The target is Artemin a from Percomorphaceae, possibly a single domain of it.

Target sequence: PKRPKGSASCRVEKRQTRVRELGLGYDSDEIVLFKYCVGSCRPARRNYDLALGALAARGAISARKVSGRPCCRPTRYETVSFMDARAMWQTIRWLSAADCGCVG

Starting nanobody, with residues numbered sequentially along each chain: QVKLEESGGGLVQAGRSLRLSCAASEHTFSRYHMGWFRQAPGKERESVAVIKYDGSLTSYADSVKGRFTISRDNAKKTLYLQMNSLKPEDTAVYYCAAKELYSSGKISWGQGTQVTVSS

Here is the predicted structure of the unmutated complex.
């Protein structure tokens, strides 16, 4: 069976936003396309994850304290450029997510 | 993706003038902020002059203020750089650059045109 694209739990989404609203201290009302990661990740099944689960189930470690899932995060970033209020071209590296994936 | 083609470069004596042009392929040229950048051998590309999509605001690097003038003709989809009182330090490859409004903010670059100023 095919997996619909909309059922993927970790993906890139896009939003037009004013640069001023990014909270990075730039004086610009220019609208840019901000790309970010949404969704969640399935539990990993590596030996680490299996052992962690077994030890937590026995009470040997606190299940409440562990982080047992990969996180949906950028796997690549891209630069965003814009014009500030003084007509200076500004560049912010590592701002937008170019790709998203499950990390961890 | 807008395609940009620079022209007007060449060899010129110090103190003389050149005018660079950049033709754009995009029908919605008026949706682009435009700029001229330059890169000398062994140096990083630097901003020379920038002009807002509607022409209402410009800025210049300190090293070219009073000598260079950026302008645009949205009907002709063309960006210009008038370079007066040229100095040997202005020698570089000059690039046309464009940034579309309401986009990811990626800059589109031309292939560049060489300007060489001899003393």

All structures and outcomes here come from computer prediction, not measurement, and real binding may differ.

What happens when the nanobody's Gly35 is mutated to Ala? Predicted binding is about the same. Gly35, in CDR1, only grazes the target's Trp89, and the mutant cannot be placed reliably enough to show what the added methyl does. The starting design remains the template, the best so far and the basis for the next mutation.

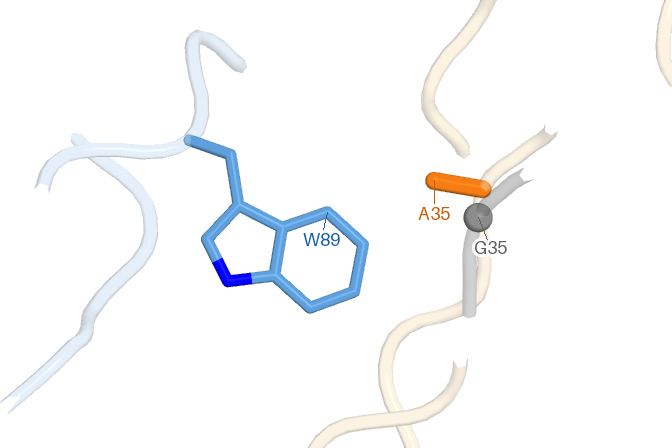
Gly35 to Ala beside Trp89, with the old side chain in gray, the new one in orange and target residues in blue. These views use one predicted model apiece and draw its polar contacts as dashes; the text goes by what most predictions agree on, which may be fewer bonds.

How does Ile107 to Asn fare in CDR3? The modelled interaction hardly changes. Ile107 has no consistent target contact, whereas Asn hydrogen-bonds to the target's Ser81 and rests against Trp89. These new contacts bring no clear gain, and Ile stays.

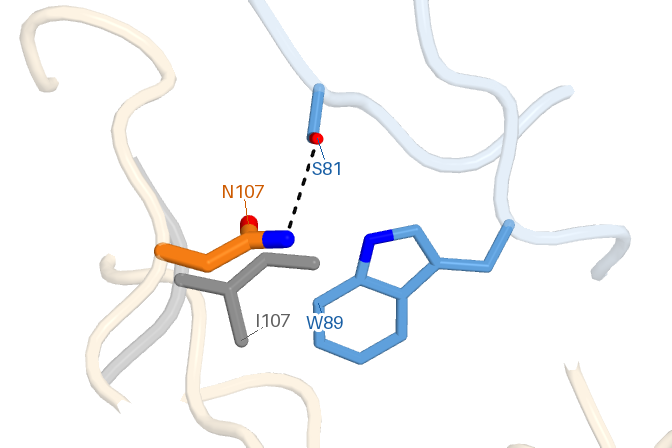
Ile107 to Asn with the target's Ser81 and Trp89.

What about Leu57 to Trp together with Ile107 to Tyr? This design is a poorer predicted binder and is dropped. Leu57, in CDR2, lies against the target's Ala87, but the double mutant has no dependable pose. Either ring might be too bulky, though their effects cannot be separated.

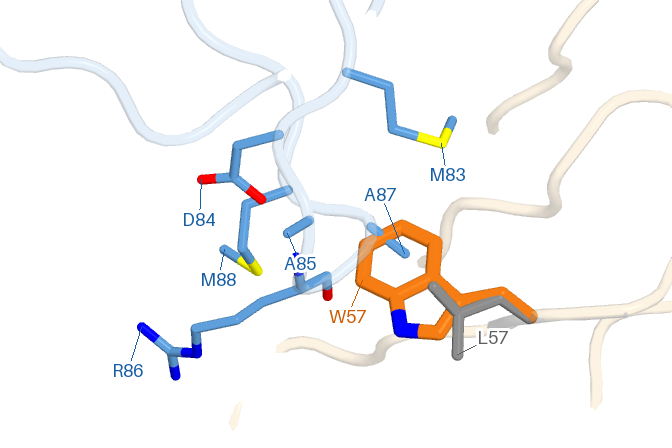
Leu57 to Trp, laid onto the earlier design's pose, near target residues Met83 through Met88.

What comes of Thr58 to Ser, Ala97 to Ser, Tyr102 to Asn and Gly105 to Arg? Predicted binding is essentially unchanged, so the template stays. Position 58 still just brushes the target's Ala87, while position 97 loses its contact with Trp89 and position 105 its faint one with Ser81. Asn102 keeps Tyr's packing against the target's Ile31 and replaces their backbone-to-backbone hydrogen bond with one from its side chain. The binder's Ser104 gains a bond to the backbone of Leu33, so gains and losses may cancel.

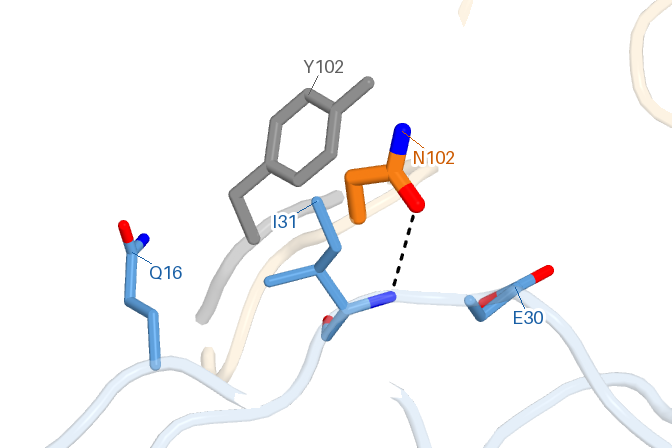
Tyr102 to Asn with the target's Gln16, Glu30 and Ile31.

What does Val50 to Ser do in CDR2? The modelled interaction gets stronger, and this design becomes the template. Val sits against the target's Met83 and Trp89. Ser keeps the Trp89 contact and hydrogen-bonds to the backbone of Ala87, which the binder's Lys52 now also touches. A small hydroxyl probably suits this spot because it can pair with the target's main chain, as Val's side chain cannot.

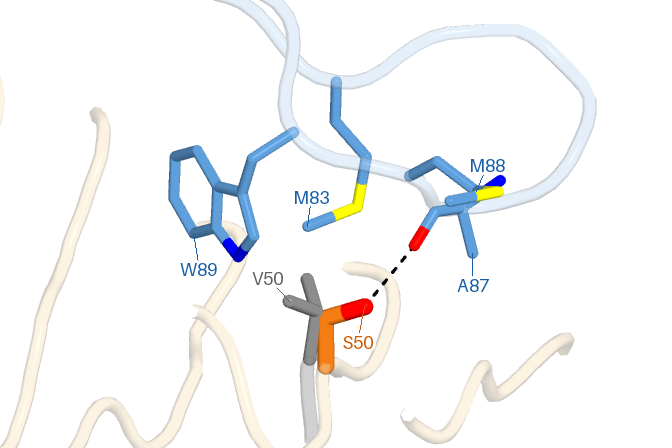
Val50 to Ser among the target's Met83, Ala87, Met88 and Trp89.

How does the new template take Ile51 to Leu with Ile107 to Asn? Predicted binding stays level, and neither mutation is kept. Either residue at 51 only skims the target's Met83. Ile107 by now rests on Ser81 and Trp89, and Asn retains only Trp89. The binder's His33 picks up Trp89 and Lys99 picks up Ser81, while Lys52 loses Ala87.

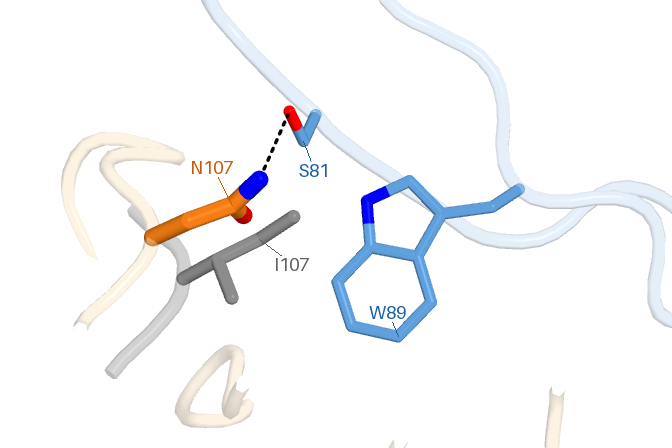
Ile107 to Asn beside the target's Ser81 and Trp89.

What if His33, in CDR1, becomes Lys? Predicted binding is reduced, and His stays. His33 hydrogen-bonds to the target's Glu30 and lies against Met83. Lys might seem a natural partner for that acid, but the mutant has no reliable pose, so contacts cannot explain the loss.

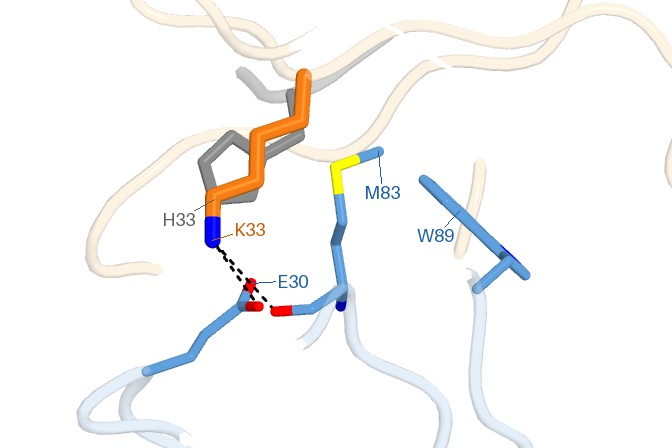
His33 to Lys near the target's Glu30, Met83 and Trp89.

What is the effect of Ser59 to Asn with Lys106 to Gly? The result is a better predicted binder and the next template. Ser59, in CDR2, touches the target's Ala87; the longer amide also reaches Met88 and hydrogen-bonds to the backbone of Arg86. Position 106 makes no lasting contact either way, yet CDR3 contacts shift. The backbone of the binder's Tyr102 bonds to Glu30, while Lys99 loses its salt bridge to Glu30 and Gly105 its backbone bond to Ser81. The gain belongs to the pair of mutations.

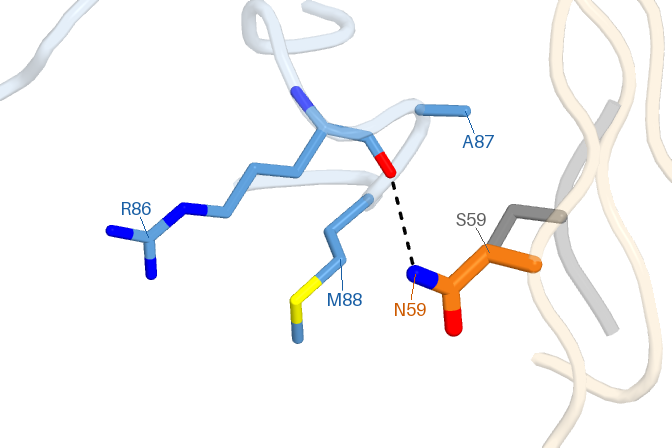
Ser59 to Asn with the target's Arg86, Ala87 and Met88.

How do Ser50 to Glu, Ala98 to Tyr, Ser103 to Asn and Ser104 to Arg work together? The modelled interaction gets much weaker, and all are discarded. In the template, Ser50 bonds to the target's Ala87 backbone, and Ser104 bonds to Gln16 and nestles against Val32 and Leu33. Ala98 and Ser103 only graze Trp89 and Ile31, respectively. The mutant has no trustworthy pose. Every replacement is larger, so crowding is plausible, as is a cost for placing Glu's charge beside Trp89.

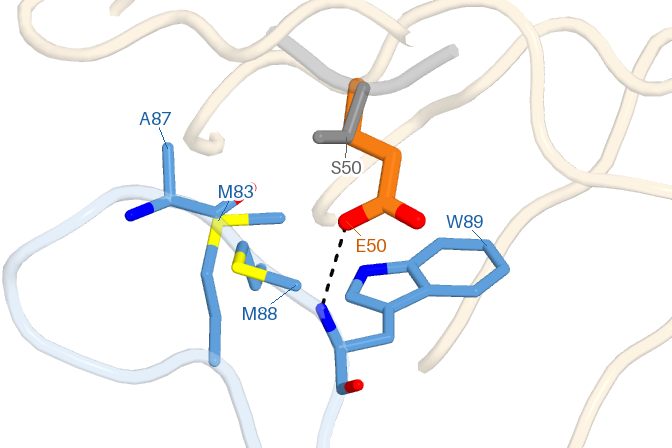
Ser50 to Glu near the target's Met83, Ala87, Met88 and Trp89.

What follows from Asn59 to Lys? Predicted binding is about the same, and Asn is retained. Lys still lies along the target's Ala87 and Met88, but gives up the bond to Arg86's backbone and brings a positive charge near that arginine. That hydrogen bond therefore seems dispensable.

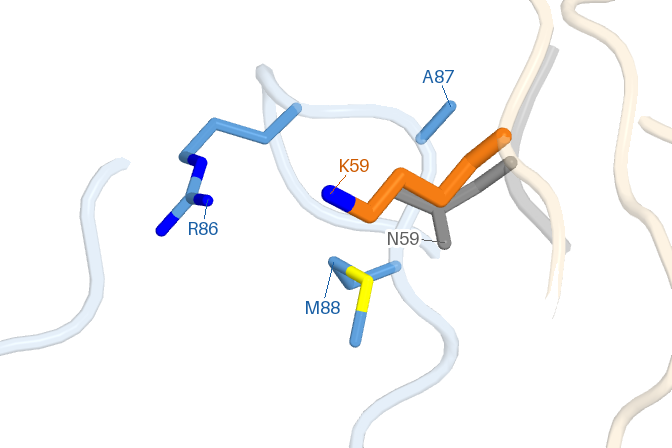
Asn59 to Lys with the target's Arg86, Ala87 and Met88.

And Ile107 to Phe? This makes a poorer predicted binder, so Ile stays. Phe keeps the contact with the target's Trp89 but loses Ser81. The binder's His33 gains Trp89, while Lys52 loses Ala87 and Tyr102 its bond to Glu30. Since the smaller Asn also loses Ser81 without evident cost, the ring's bulk is the likelier problem.

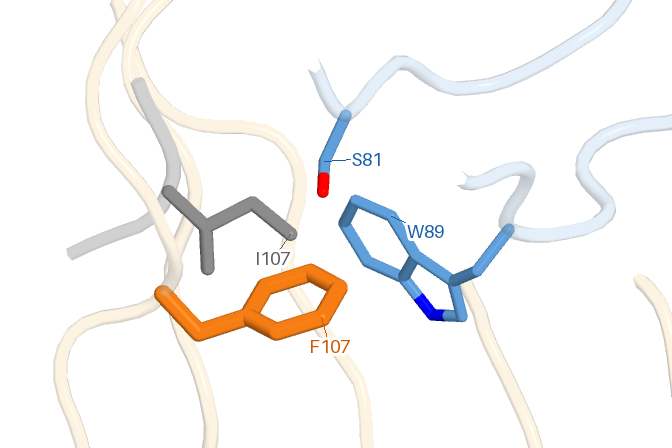
Ile107 to Phe beside the target's Ser81 and Trp89.

What does Ile51 to Val do? It leaves predicted binding much as it is, and is not adopted. Both residues make only glancing contact with the target's Met83, so this CDR2 position probably contributes little directly.

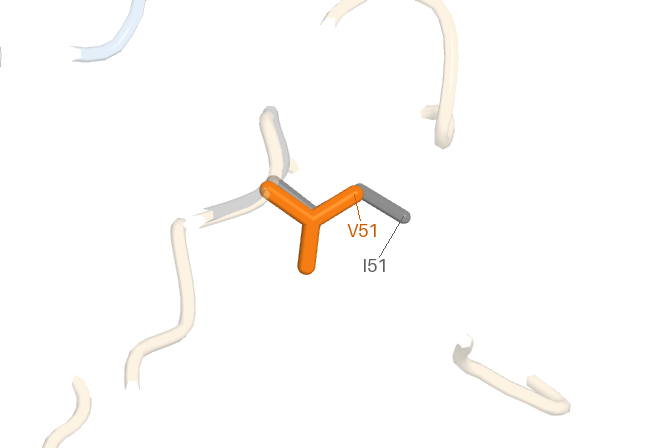
Ile51 to Val, with no target residue close enough to be drawn.

How does Tyr102 to Asn fare on its own? The modelled interaction is about as strong as before, and the template stands. Tyr102 now leans on the target's Asp29 and Glu30, bonding to Glu30 through its backbone. Asn instead touches Ile31 and bonds to that residue's main chain, apparently an even trade.

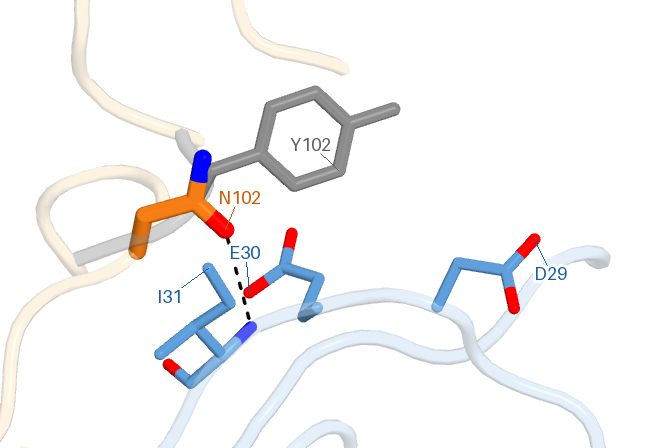
Tyr102 to Asn with the target's Asp29, Glu30 and Ile31.

What about Tyr102 to Gly? Predicted binding is improved, and the mutation joins the template. The contacts with the target's Asp29 and Glu30 go, but Gly's backbone hydrogen-bonds to Gln16 and to the backbone of Ile31. The binder's Gly105 also regains its main-chain bond with Ser81. Glycine's flexibility may let CDR3 settle against the target's strands in a way neither Tyr nor Asn allows.

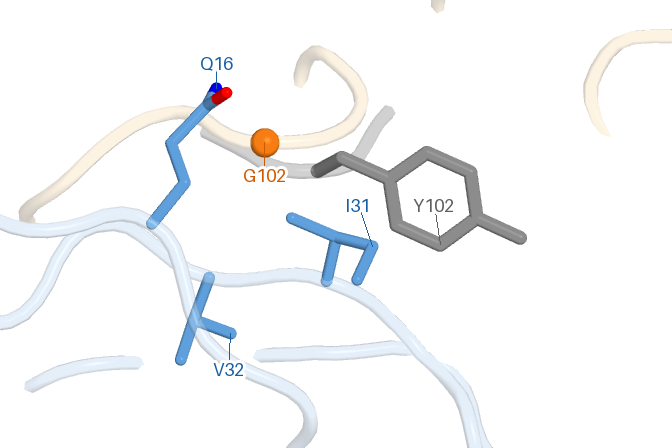
Tyr102 to Gly, with the old binder laid onto the new pose, near the target's Gln16, Ile31 and Val32.

What results from His33 to Ser, Asp54 to Asn, Leu57 to Ala and Leu101 to Ile? The modelled interaction gets stronger, and all are carried forward. Ser33 keeps the target's Met83 but gives up Glu30 and Trp89. Ala57 only brushes the loop where Leu rested on Arg86 and Ala87. Position 54 still has no stable contact, and 101 still skims Glu30 and Ile31.

The binder's Lys52 now forms a salt bridge with Glu30 and bonds to the backbone of Met83 instead of Asp84, while Ser50 trades Trp89 for Met83. The smaller residue at 33 may give Lys52 access to the acid, but no mutation is tested alone.

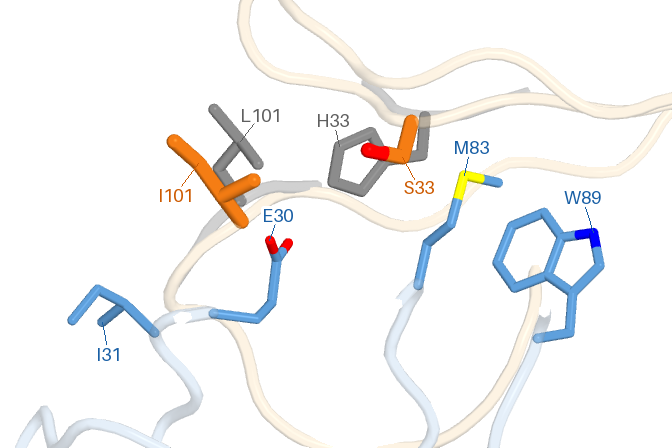
His33 to Ser and Leu101 to Ile with the target's Glu30, Ile31, Met83 and Trp89.

What happens with Ser50 to Ala, Ile51 to Leu, Ala57 to Ile and Gly105 to Ile? Predicted binding is greatly reduced, and the template is kept. Ala50 touches the target's Ala87 but has no hydroxyl to bond with it, and loses Met83. Ile57 meets Arg86, and Leu51 remains marginal. Ile105 loses the backbone bond to Ser81, and the binder's Lys52, Gly102 and Ser103 lose bonds to Met83, Gln16 and Leu33, respectively. This broad loss of hydrogen bonds probably explains the drop, whichever mutations cause it.

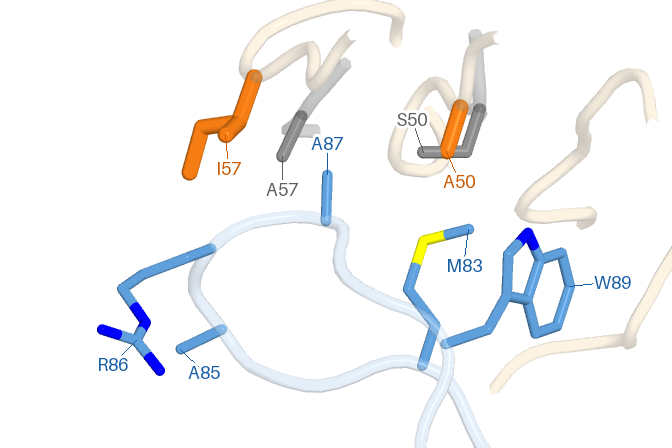
Ser50 to Ala and Ala57 to Ile with the target's Met83, Ala85, Arg86, Ala87 and Trp89.

How do Gly35 to Lys, Ala57 to Val, Ala97 to Gly and Ile101 to Leu fare? This design is a far poorer predicted binder and is set aside. Lys35 presses on the target's Trp89, Val57 on Arg86 and Ala87, and Leu101 on Glu30, while Gly97 loses its faint Trp89 contact. The binder's Ser33 gains Trp89 and Ser50 gains Ala87, but Phe37 loses Trp89, and Ser50's contact and Lys52's bond with Met83 both go. Lys35 may displace Phe37 from the tryptophan, though it is not tested alone.

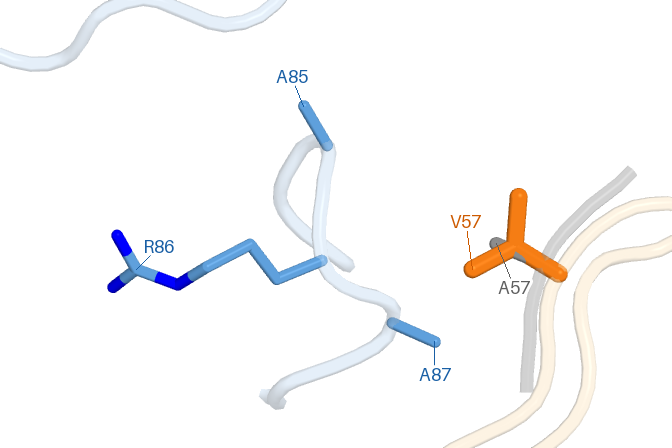
Ala57 to Val with the target's Ala85, Arg86 and Ala87.

Which design is best overall? It is the last template, carrying Ser33, Ser50, Asn54, Ala57, Asn59, Ile101, Gly102 and Gly106. It is a far better predicted binder than the start, with moderate confidence in its modelled interface.

Final sequence: QVKLEESGGGLVQAGRSLRLSCAASEHTFSRYSMGWFRQAPGKERESVASIKYNGSATNYADSVKGRFTISRDNAKKTLYLQMNSLKPEDTAVYYCAAKEIGSSGGISWGQGTQVTVSS

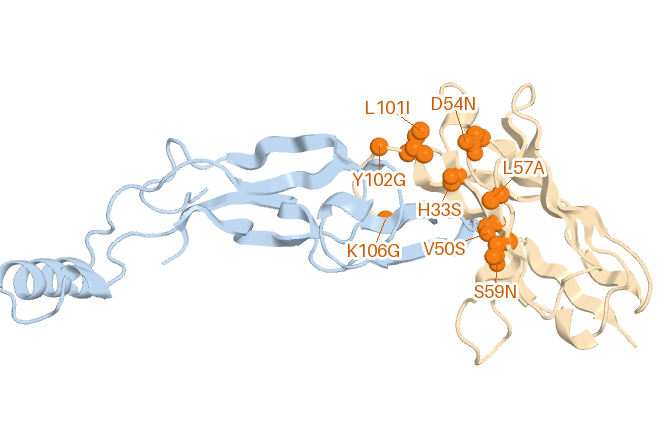
The final complex, with the target in pale blue, the binder in pale orange and side chains that differ from the start as orange spheres.

What does this target want from a binder? The predictions favor covering its Trp89 with the binder's framework Phe37, Lys99 and Ile107, and its Met83 with Ser33, Ser50 and Lys52. They favor a small hydroxyl at binder position 50 to bond with Ala87's backbone. The best design also pairs Lys52 with the target's Glu30 and Asn59 with Arg86's backbone, although Lys at 59 does about as well. In CDR3 they favor Gly102, within a run of small residues through 105 whose backbone bonds to the target's Gln16, Ile31, Leu33 and Ser81.

The predictions disfavor Lys at binder position 33 and Phe at 107. Less certainly, because these changes come only in combinations, they argue against Lys at 35, Glu or Ala at 50, Trp, Ile or Val at 57, and enlarging the small residues from 103 to 105 in the later templates.